Engineer: The target is a type III secretion system apparatus protein from Candidatus Hamiltonella defensa: MDINLVVTRNLQLFVRLAQLPCESIESCMEWRIGQRVVFLEVRQQRVLLTTGRLQEYANNTQLFDLQKRWRLERFQGIPQRIYLLNAGVMVSCCFDFSSRAELWYQIYLQQYVLLRSLPGTWS

The starting nanobody, numbered sequentially along its chain, is: QVQLVESGGGLVQAGGSLRLSCAASGFTFSISTMRWYRQAPGKEREWVAAIRNLFGREYYADSVKGRFTISRDNAKNTVYLQMNSLKPEDTAVYYCNVRVWTGSSISTSYWGQGTQVTVSA

The predicted pose of the binder on its target:
């Protein structure tokens, strides 16, 4: 594991707060919860958090709806990238290593709220 | 059923190269993250490299950066590990790994049987 101890401790706290099963901290971690996917990555001295909603036939209308609802203040000033992939709609952001897991968790919850606002069944 | 089959291991002199393959089946390859681990005699299994198939992003342990390259072939559901400038400390059994969701909230790790890499001085 090539992640420094402080970041490792914050990653451990984040996965505990988010109730994500984790045997060991790695640079590239992922989870699937129903149609929700969560990616947590350590790269280039940043922590990347991505939450996604898996959907067949995701379309540009859904992307546009999320971009209209996106508000920087709901994410404590941390920019979110919202994008469409063949597998679904994703919301992603970066944190520097000075930030704490509690912040990451709060942003994680807001990413979920944003994705949940799309129409359709979500579990 | 999830299957991972590693191949390409062998004996090579220091400074040499090997290419490992991991053929995968039984899960949705495009949203998976596939990983290589290795385990040397008397040591714990350690992570070597990962590729996030959805984005094509590659990740490496510091000990192999610049020497190893992970890649994928979506048509063959196969992940590769190109190992260059091999050192005796790279000697290990190399394992391919994937986490696959078996229910809505739980992933299960699957492992291949491993392929031996031996680097002689």
């Amino acid at each position: 594991m090539d992640i420094n101890l402080v970041v490792t401790r914050n990653l451990q706290l984040f996965v505990r707060l988010a109730q994500l099963p984790c045997e060991s901290i790695e640079s590239c971690m992922e989870w699937r919860i129903g149609q929700r996917v969560v990616f947590l990555e350590v790269r280039q001295q940043r922590v990347l958090l991505t939450t996604g909603r898996l959907q067949e036939y995701a379309n540009n209308t859904q992307l546009f709806d999320l971009q209209k609802r996106w508000r920087l203040e709901r994410f404590q000033g941390i920019p979110q990238r919202i994008y469409l992939l063949n597998a679904g709609v994703m919301v992603s952001c970066c944190f520097d290593f000075s930030s704490r897991a509690e912040l990451w968790y709060q942003i994680y919850l807001q990413q979920y709220v944003l994705l949940r606002s799309l129409p359709g069944t979500w579990s | 059923q999830v299957q991972l089959v590693e191949s390409g291991g062998g004996l090579v002199q220091a400074g040499g190269s090997l290419r490992l393959s991991c053929a995968a089946s039984g899960f949705t390859f495009s949203i998976s993250t596939m990983r290589w681990y290795r385990q040397a005699p008397g040591k714990e299994r350690e992570w070597v490299a990962a590729i996030r198939n959805l984005f094509g992003r590659e990740y490496y342990a510091d000990s192999v950066k610049g020497r190893f390259t992970i890649s994928r072939d979506n048509a063959k559901n196969t992940v590769y590990l190109q190992m260059n400038s091999l050192k005796p400390e790279d000697t290990a059994v190399y394992y391919c790994n994937v986490r696959v969701w078996t229910g809505s909230s739980i992933s299960t790790s699957y492992w291949g049987q491993g392929t031996q890499v031996t680097v002689s001085a």

Analyst: Every structure and outcome here is a computed prediction, with no binding measurements behind it.

Engineer: The first mutant is Leu54→Lys in the binder's CDR2, where leucine rests against the target's Phe39 and Leu85. What happens?

Analyst: Computed binding goes down. The mutant has no reliable docked position, but a charged amine is probably a poor partner for those nonpolar side chains.

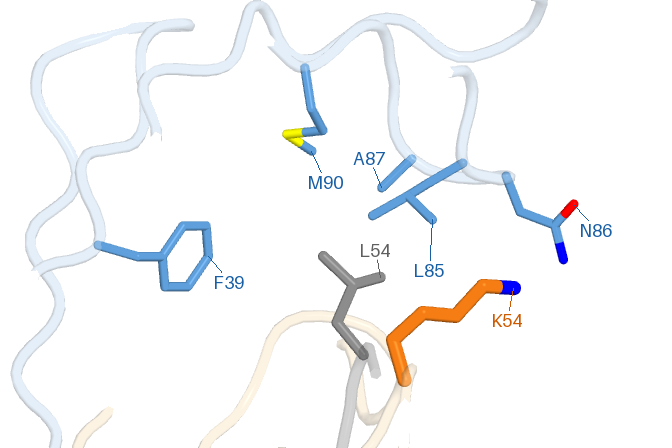
Leu54→Lys near the target's Phe39, Leu85 and Met90, with the old side chain gray, the new one orange and target residues blue. Each close-up shows one of several predicted models, with close polar atoms joined by dashes; some don't hold up in repeat predictions, and the text doesn't count them.

Engineer: Arg52, also in CDR2, forms salt bridges with the target's Glu30 and Glu41, hydrogen-bonds to the Met29 backbone and lies against Phe39. What about Arg52→Lys?

Analyst: Predicted binding is weaker, and the placement becomes uncertain. Lysine keeps the charge, so the loss may reflect arginine's longer reach and flat end.

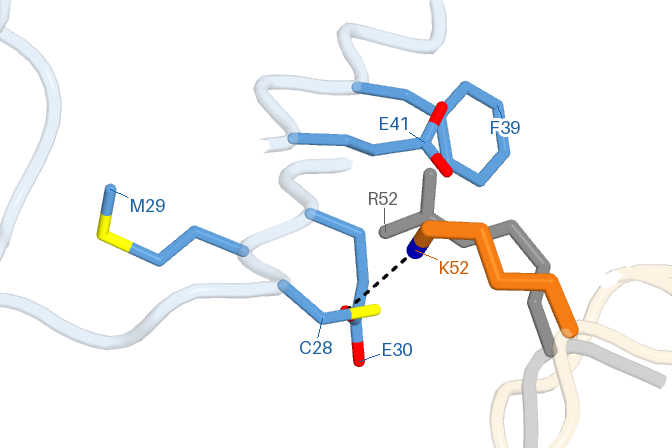
Arg52→Lys beside the target's Met29, Glu30, Phe39 and Glu41.

Engineer: And Ile106→Val in CDR3? The isoleucine makes no consistent contact with the target.

Analyst: Computed binding is essentially unchanged. Valine has no lasting contact either, so trimming this side chain seems to matter little. The starting design remains the parent.

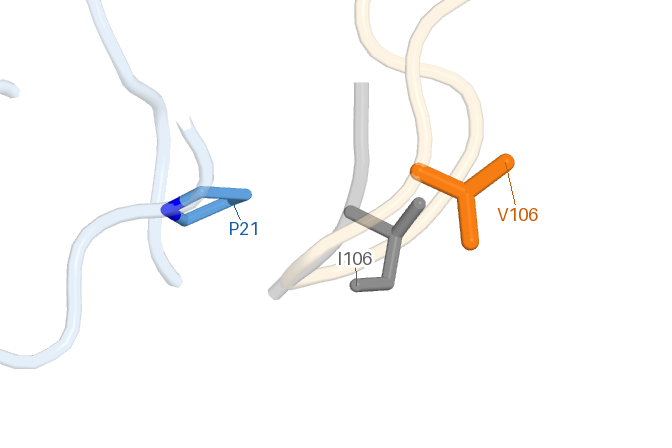
Ile106→Val with the target's Pro21.

Engineer: What does Arg52→Asp do, at the position that pairs with the target's Glu30 and Glu41?

Analyst: It is predicted to destabilize the complex. No dependable binding arrangement emerges, though a short, negative side chain would presumably repel those glutamates and fall short of Phe39.

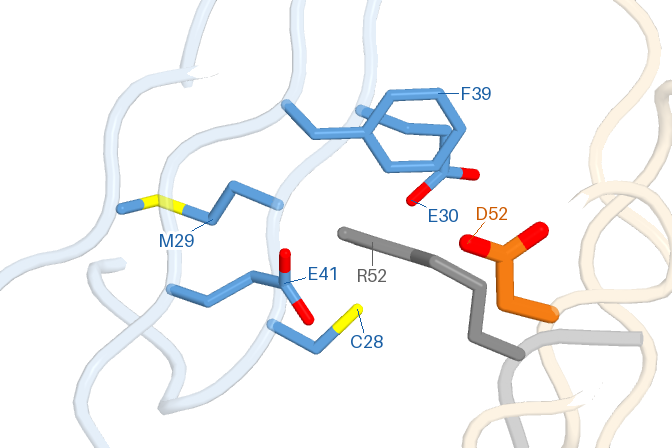
Arg52→Asp among the target's Glu30, Phe39 and Glu41.

Engineer: Ser104 in CDR3 only grazes the target's Arg32, Ile33 and Gly34. How does Ser104→Pro fare?

Analyst: It is inferior by the score, with no trustworthy pose. Such light contacts hardly explain that. Proline restricts the backbone and lacks an amide hydrogen, so it may distort the loop.

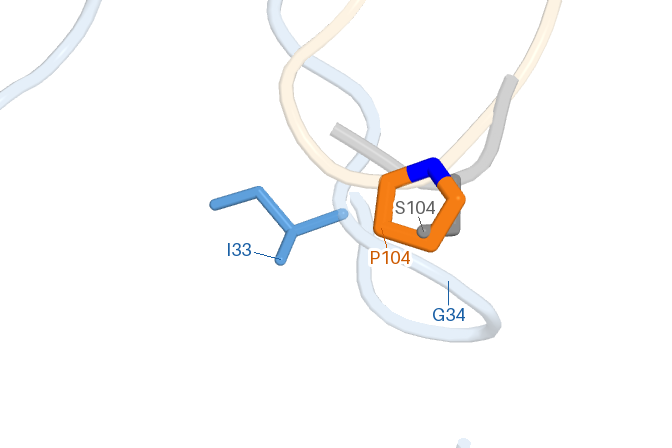
Ser104→Pro next to the target's Ile33 and Gly34.

Engineer: Next is Phe55→Arg in CDR2, where the ring sits against the target's Tyr83 and Leu85.

Analyst: Predicted binding weakens, and the nanobody cannot be placed with confidence. The likely cost is bringing a charge onto a largely hydrophobic surface.

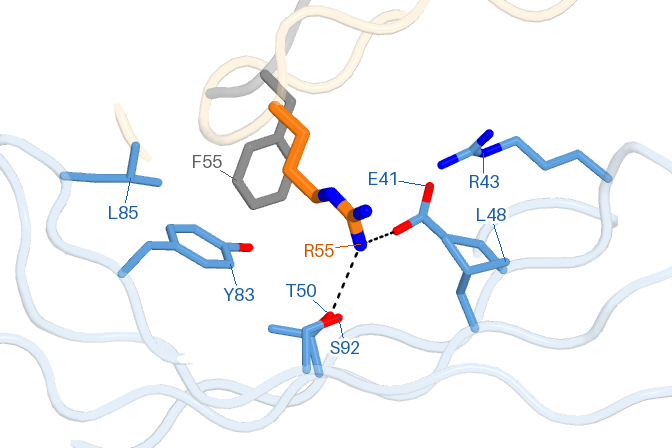
Phe55→Arg near the target's Glu41, Arg43, Tyr83 and Leu85.

Engineer: What about Arg52→Tyr? The parent's arginine still has its links to the target's Met29, Glu30, Phe39 and Glu41.

Analyst: Computed binding goes up, and this mutant becomes the parent. The salt bridges disappear, but tyrosine hydrogen-bonds to the backbone of the target's Cys28 and Met29 and packs against Cys28, Phe39 and Glu41. The binder's Ser105 also picks up the target's Pro21. Taken with lysine and aspartate, this suggests that a long, flat side chain able to reach the backbone matters more than positive charge.

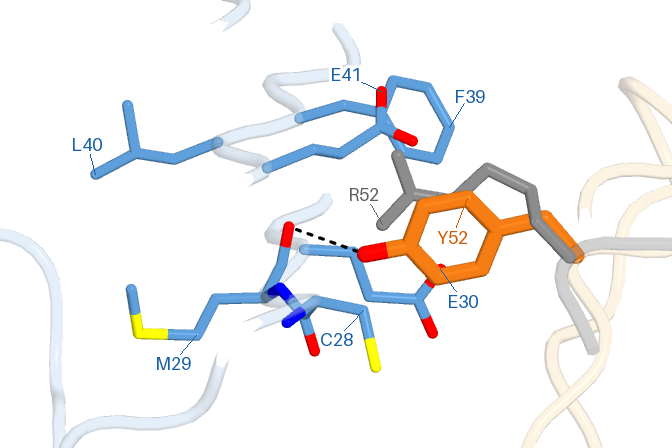
Arg52→Tyr with the target's Cys28, Met29, Phe39 and Glu41.

Engineer: Trp101 in CDR3 lies along the target's Glu30, Trp31 and Arg32. What is the effect of Trp101→Tyr?

Analyst: Predicted binding is much weaker, and no convincing pose remains. Being aromatic is apparently not enough: tyrosine's single ring probably covers less of that strand than the indole does.

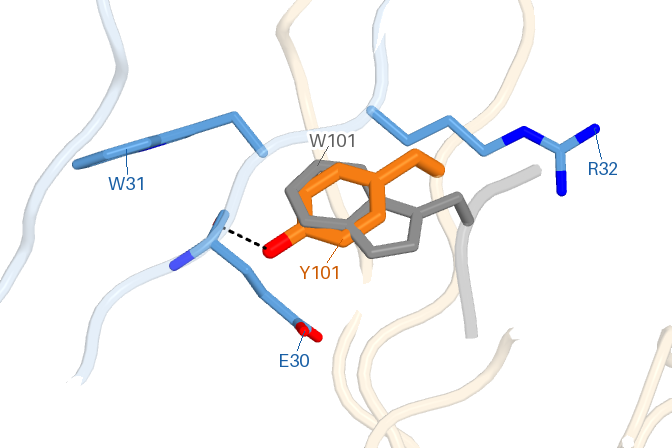
Trp101→Tyr alongside the target's Glu30, Trp31 and Arg32.

Engineer: Ser105 in CDR3 now touches the target's Pro21 and shares a backbone-to-backbone hydrogen bond with Arg32. And with Ser105→Phe?

Analyst: The change is predicted to stabilize the complex, so it joins Tyr52 in the parent. The backbone bond persists, while the ring nestles against the target's Leu20, Pro21, Trp31 and Ile33. The binder's Ser104 also gains contact with Ile33 and a hydrogen bond to the Gly34 backbone. Phenylalanine seems to fill a hydrophobic patch that serine left mostly uncovered, perhaps steadying the loop as well.

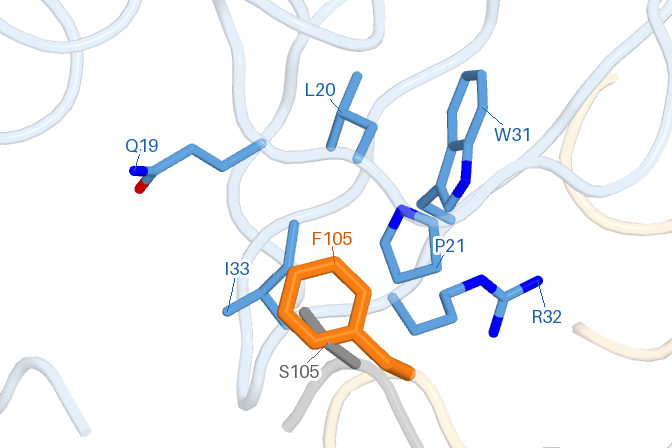
Ser105→Phe beside the target's Leu20, Pro21, Trp31 and Ile33.

Engineer: How does Trp101→Asp compare, replacing the indole that covers the target's Glu30, Trp31 and Arg32?

Analyst: Computed binding drops sharply, leaving the docking uncertain. Aspartate could in principle pair with Arg32, but it offers little packing surface and brings a negative charge near Glu30. As with tyrosine, losing the broad ring is the likeliest problem.

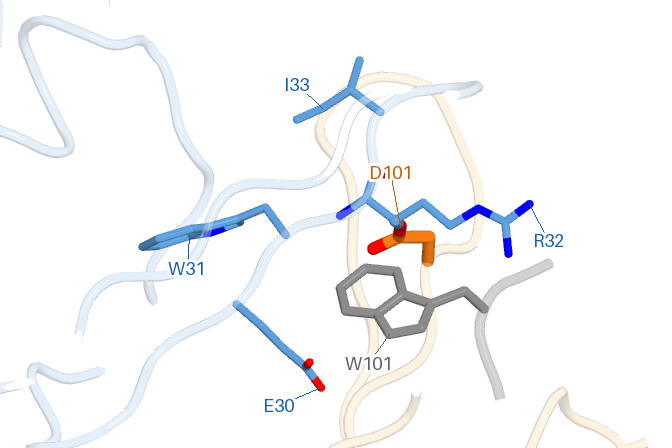
Trp101→Asp near the target's Glu30, Trp31 and Arg32.

Engineer: In this parent, the binder's Leu54 contacts the target's Val37, Leu85, Met90 and the target's own Leu54. What does Leu54→Gln give?

Analyst: A mutant that is inferior by the score. Glutamine touches the target's Phe39, Leu85 and Met90 but loses Val37 and Leu54. Elsewhere the binder's Ile31 meets the target's Ala87, and the backbone of the binder's Glu58 hydrogen-bonds to the target's Arg43, without making up the difference. Like the lysine result, this suggests that the cluster disfavors a polar tip.

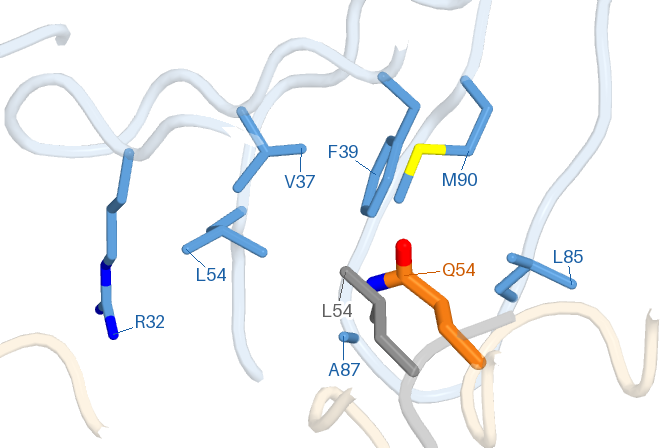
Leu54→Gln among the target's Val37, Phe39, Leu54, Leu85 and Met90.

Engineer: Phe55 now packs against the target's Val37, Phe39, Thr50, Leu85 and Met90. What about Phe55→Leu?

Analyst: Predicted binding is much stronger, and Leu55 is carried forward with Tyr52 and Phe105. Leucine touches only the target's Phe39, while the binder's Arg57 gains packing against the target's Glu41, and its Tyr59 against Ser27. The contacts alone don't account for so large a gain. Possibly a smaller side chain that stays nonpolar, unlike arginine, lets CDR2 settle more comfortably.

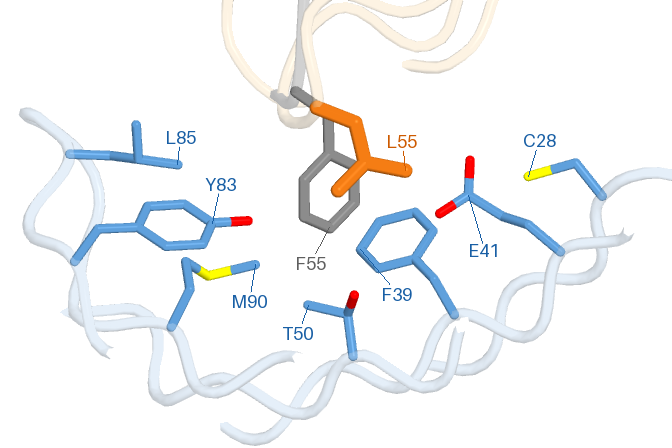
Phe55→Leu with the target's Phe39, Thr50, Tyr83 and Leu85.

Engineer: Then Phe105→Arg, where the ring sits on the target's Leu20, Pro21, Trp31 and Ile33?

Analyst: Computed binding goes down. Arginine keeps Pro21, Ile33 and the backbone bond to Arg32, and adds a hydrogen bond to the target's Gln19 backbone. However, it loses Leu20 and Trp31 and comes close to the target's positively charged Arg36. The binder's Ser104 also lets go of Ile33 and Gly34. One new hydrogen bond probably cannot offset poorer hydrophobic coverage and charge repulsion.

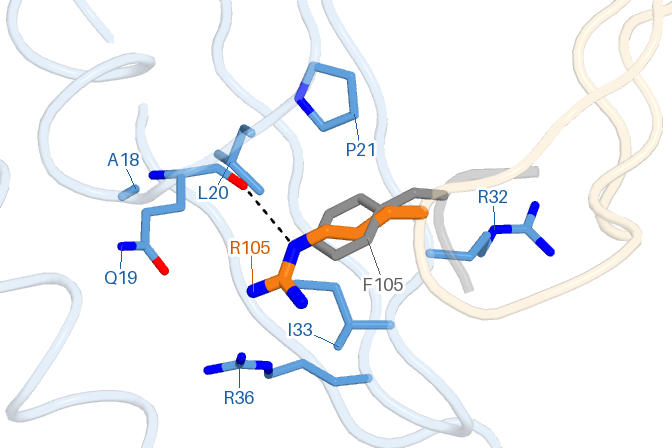
Phe105→Arg near the target's Gln19, Pro21, Ile33 and Arg36.

Engineer: Gly103 in CDR3 just brushes the target's Arg32. What comes of Gly103→Asp?

Analyst: It is predicted to destabilize the complex substantially. Aspartate finds no stable partner on the target. The binder's Phe105 gains packing against Arg32, but Ser104 loses its hold on Ile33 and Gly34. The loop may depend on a backbone shape that glycine adopts easily and aspartate does not.

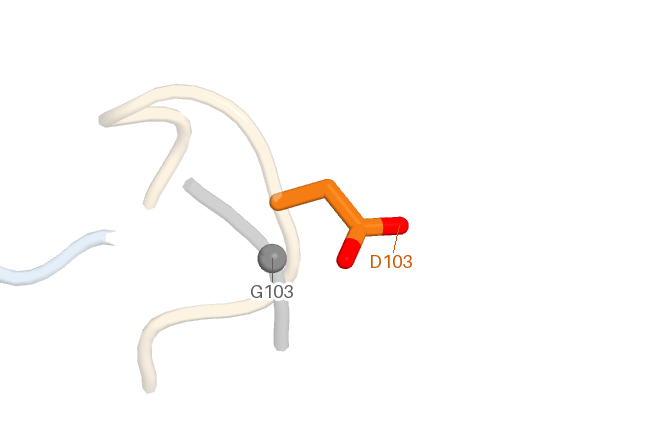
Gly103→Asp, with no target residue close enough to be drawn.

Engineer: And Ser104→Arg? The serine rests on the target's Ile33 and hydrogen-bonds to the Gly34 backbone.

Analyst: Predicted binding stays about level, so the parent keeps serine. Arginine still touches Ile33 and trades the Gly34 bond for one to the target's Ser123 backbone. It also approaches the like charge of the target's Arg36, and the binder's Leu54 loses the target's Met90. These effects may roughly cancel. Given the proline result, this position seems more sensitive to backbone freedom than to side-chain size.

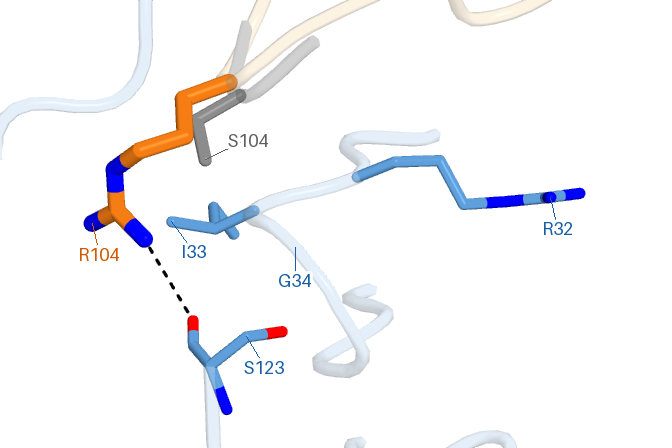
Ser104→Arg beside the target's Ile33, Gly34 and Ser123.

Engineer: Which design comes out best overall?

Analyst: The one carrying Arg52→Tyr, Phe55→Leu and Ser105→Phe. Its predicted binding is far stronger than the starting nanobody's, and its interface is modelled with confidence.

Its sequence is: QVQLVESGGGLVQAGGSLRLSCAASGFTFSISTMRWYRQAPGKEREWVAAIYNLLGREYYADSVKGRFTISRDNAKNTVYLQMNSLKPEDTAVYYCNVRVWTGSFISTSYWGQGTQVTVSA

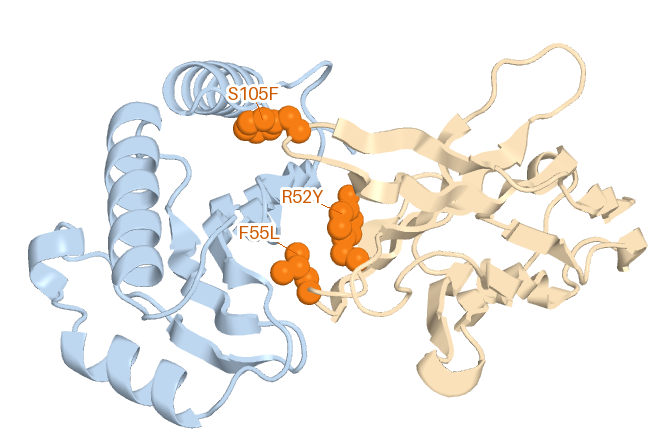
The whole final complex, with the target pale blue, the binder pale orange and the side chains that differ from the start as orange spheres.

Engineer: So what does this target want from a binder?

Analyst: The predictions favor nonpolar packing in two areas, supported by hydrogen bonds to the target's backbone.

In CDR2, they favor tyrosine at 52, reaching the target's Cys28 backbone and Phe39. Leucine suits position 54, in the cluster formed by the target's Val37, Phe39, Leu54, Leu85 and Met90, and a compact nonpolar residue such as leucine suits 55. The binder's Arg57 and Tyr59 engage the target's Glu41 and Arg43, while Ile31 and Thr33 in CDR1 hydrogen-bond to the target's Arg32 and Glu30, though none of those binder positions was varied.

In CDR3, the predictions favor tryptophan at 101 along the target's Glu30 to Arg32, glycine at 103, and phenylalanine at 105 against the target's Leu20, Pro21, Trp31 and Ile33. Position 104 accepts serine or arginine, and 106 isoleucine or valine.

They argue against lysine or aspartate at 52, polar or charged side chains at 54, arginine at 55 or 105, a smaller residue at 101, and changes likely to constrain CDR3, such as aspartate at 103 or proline at 104.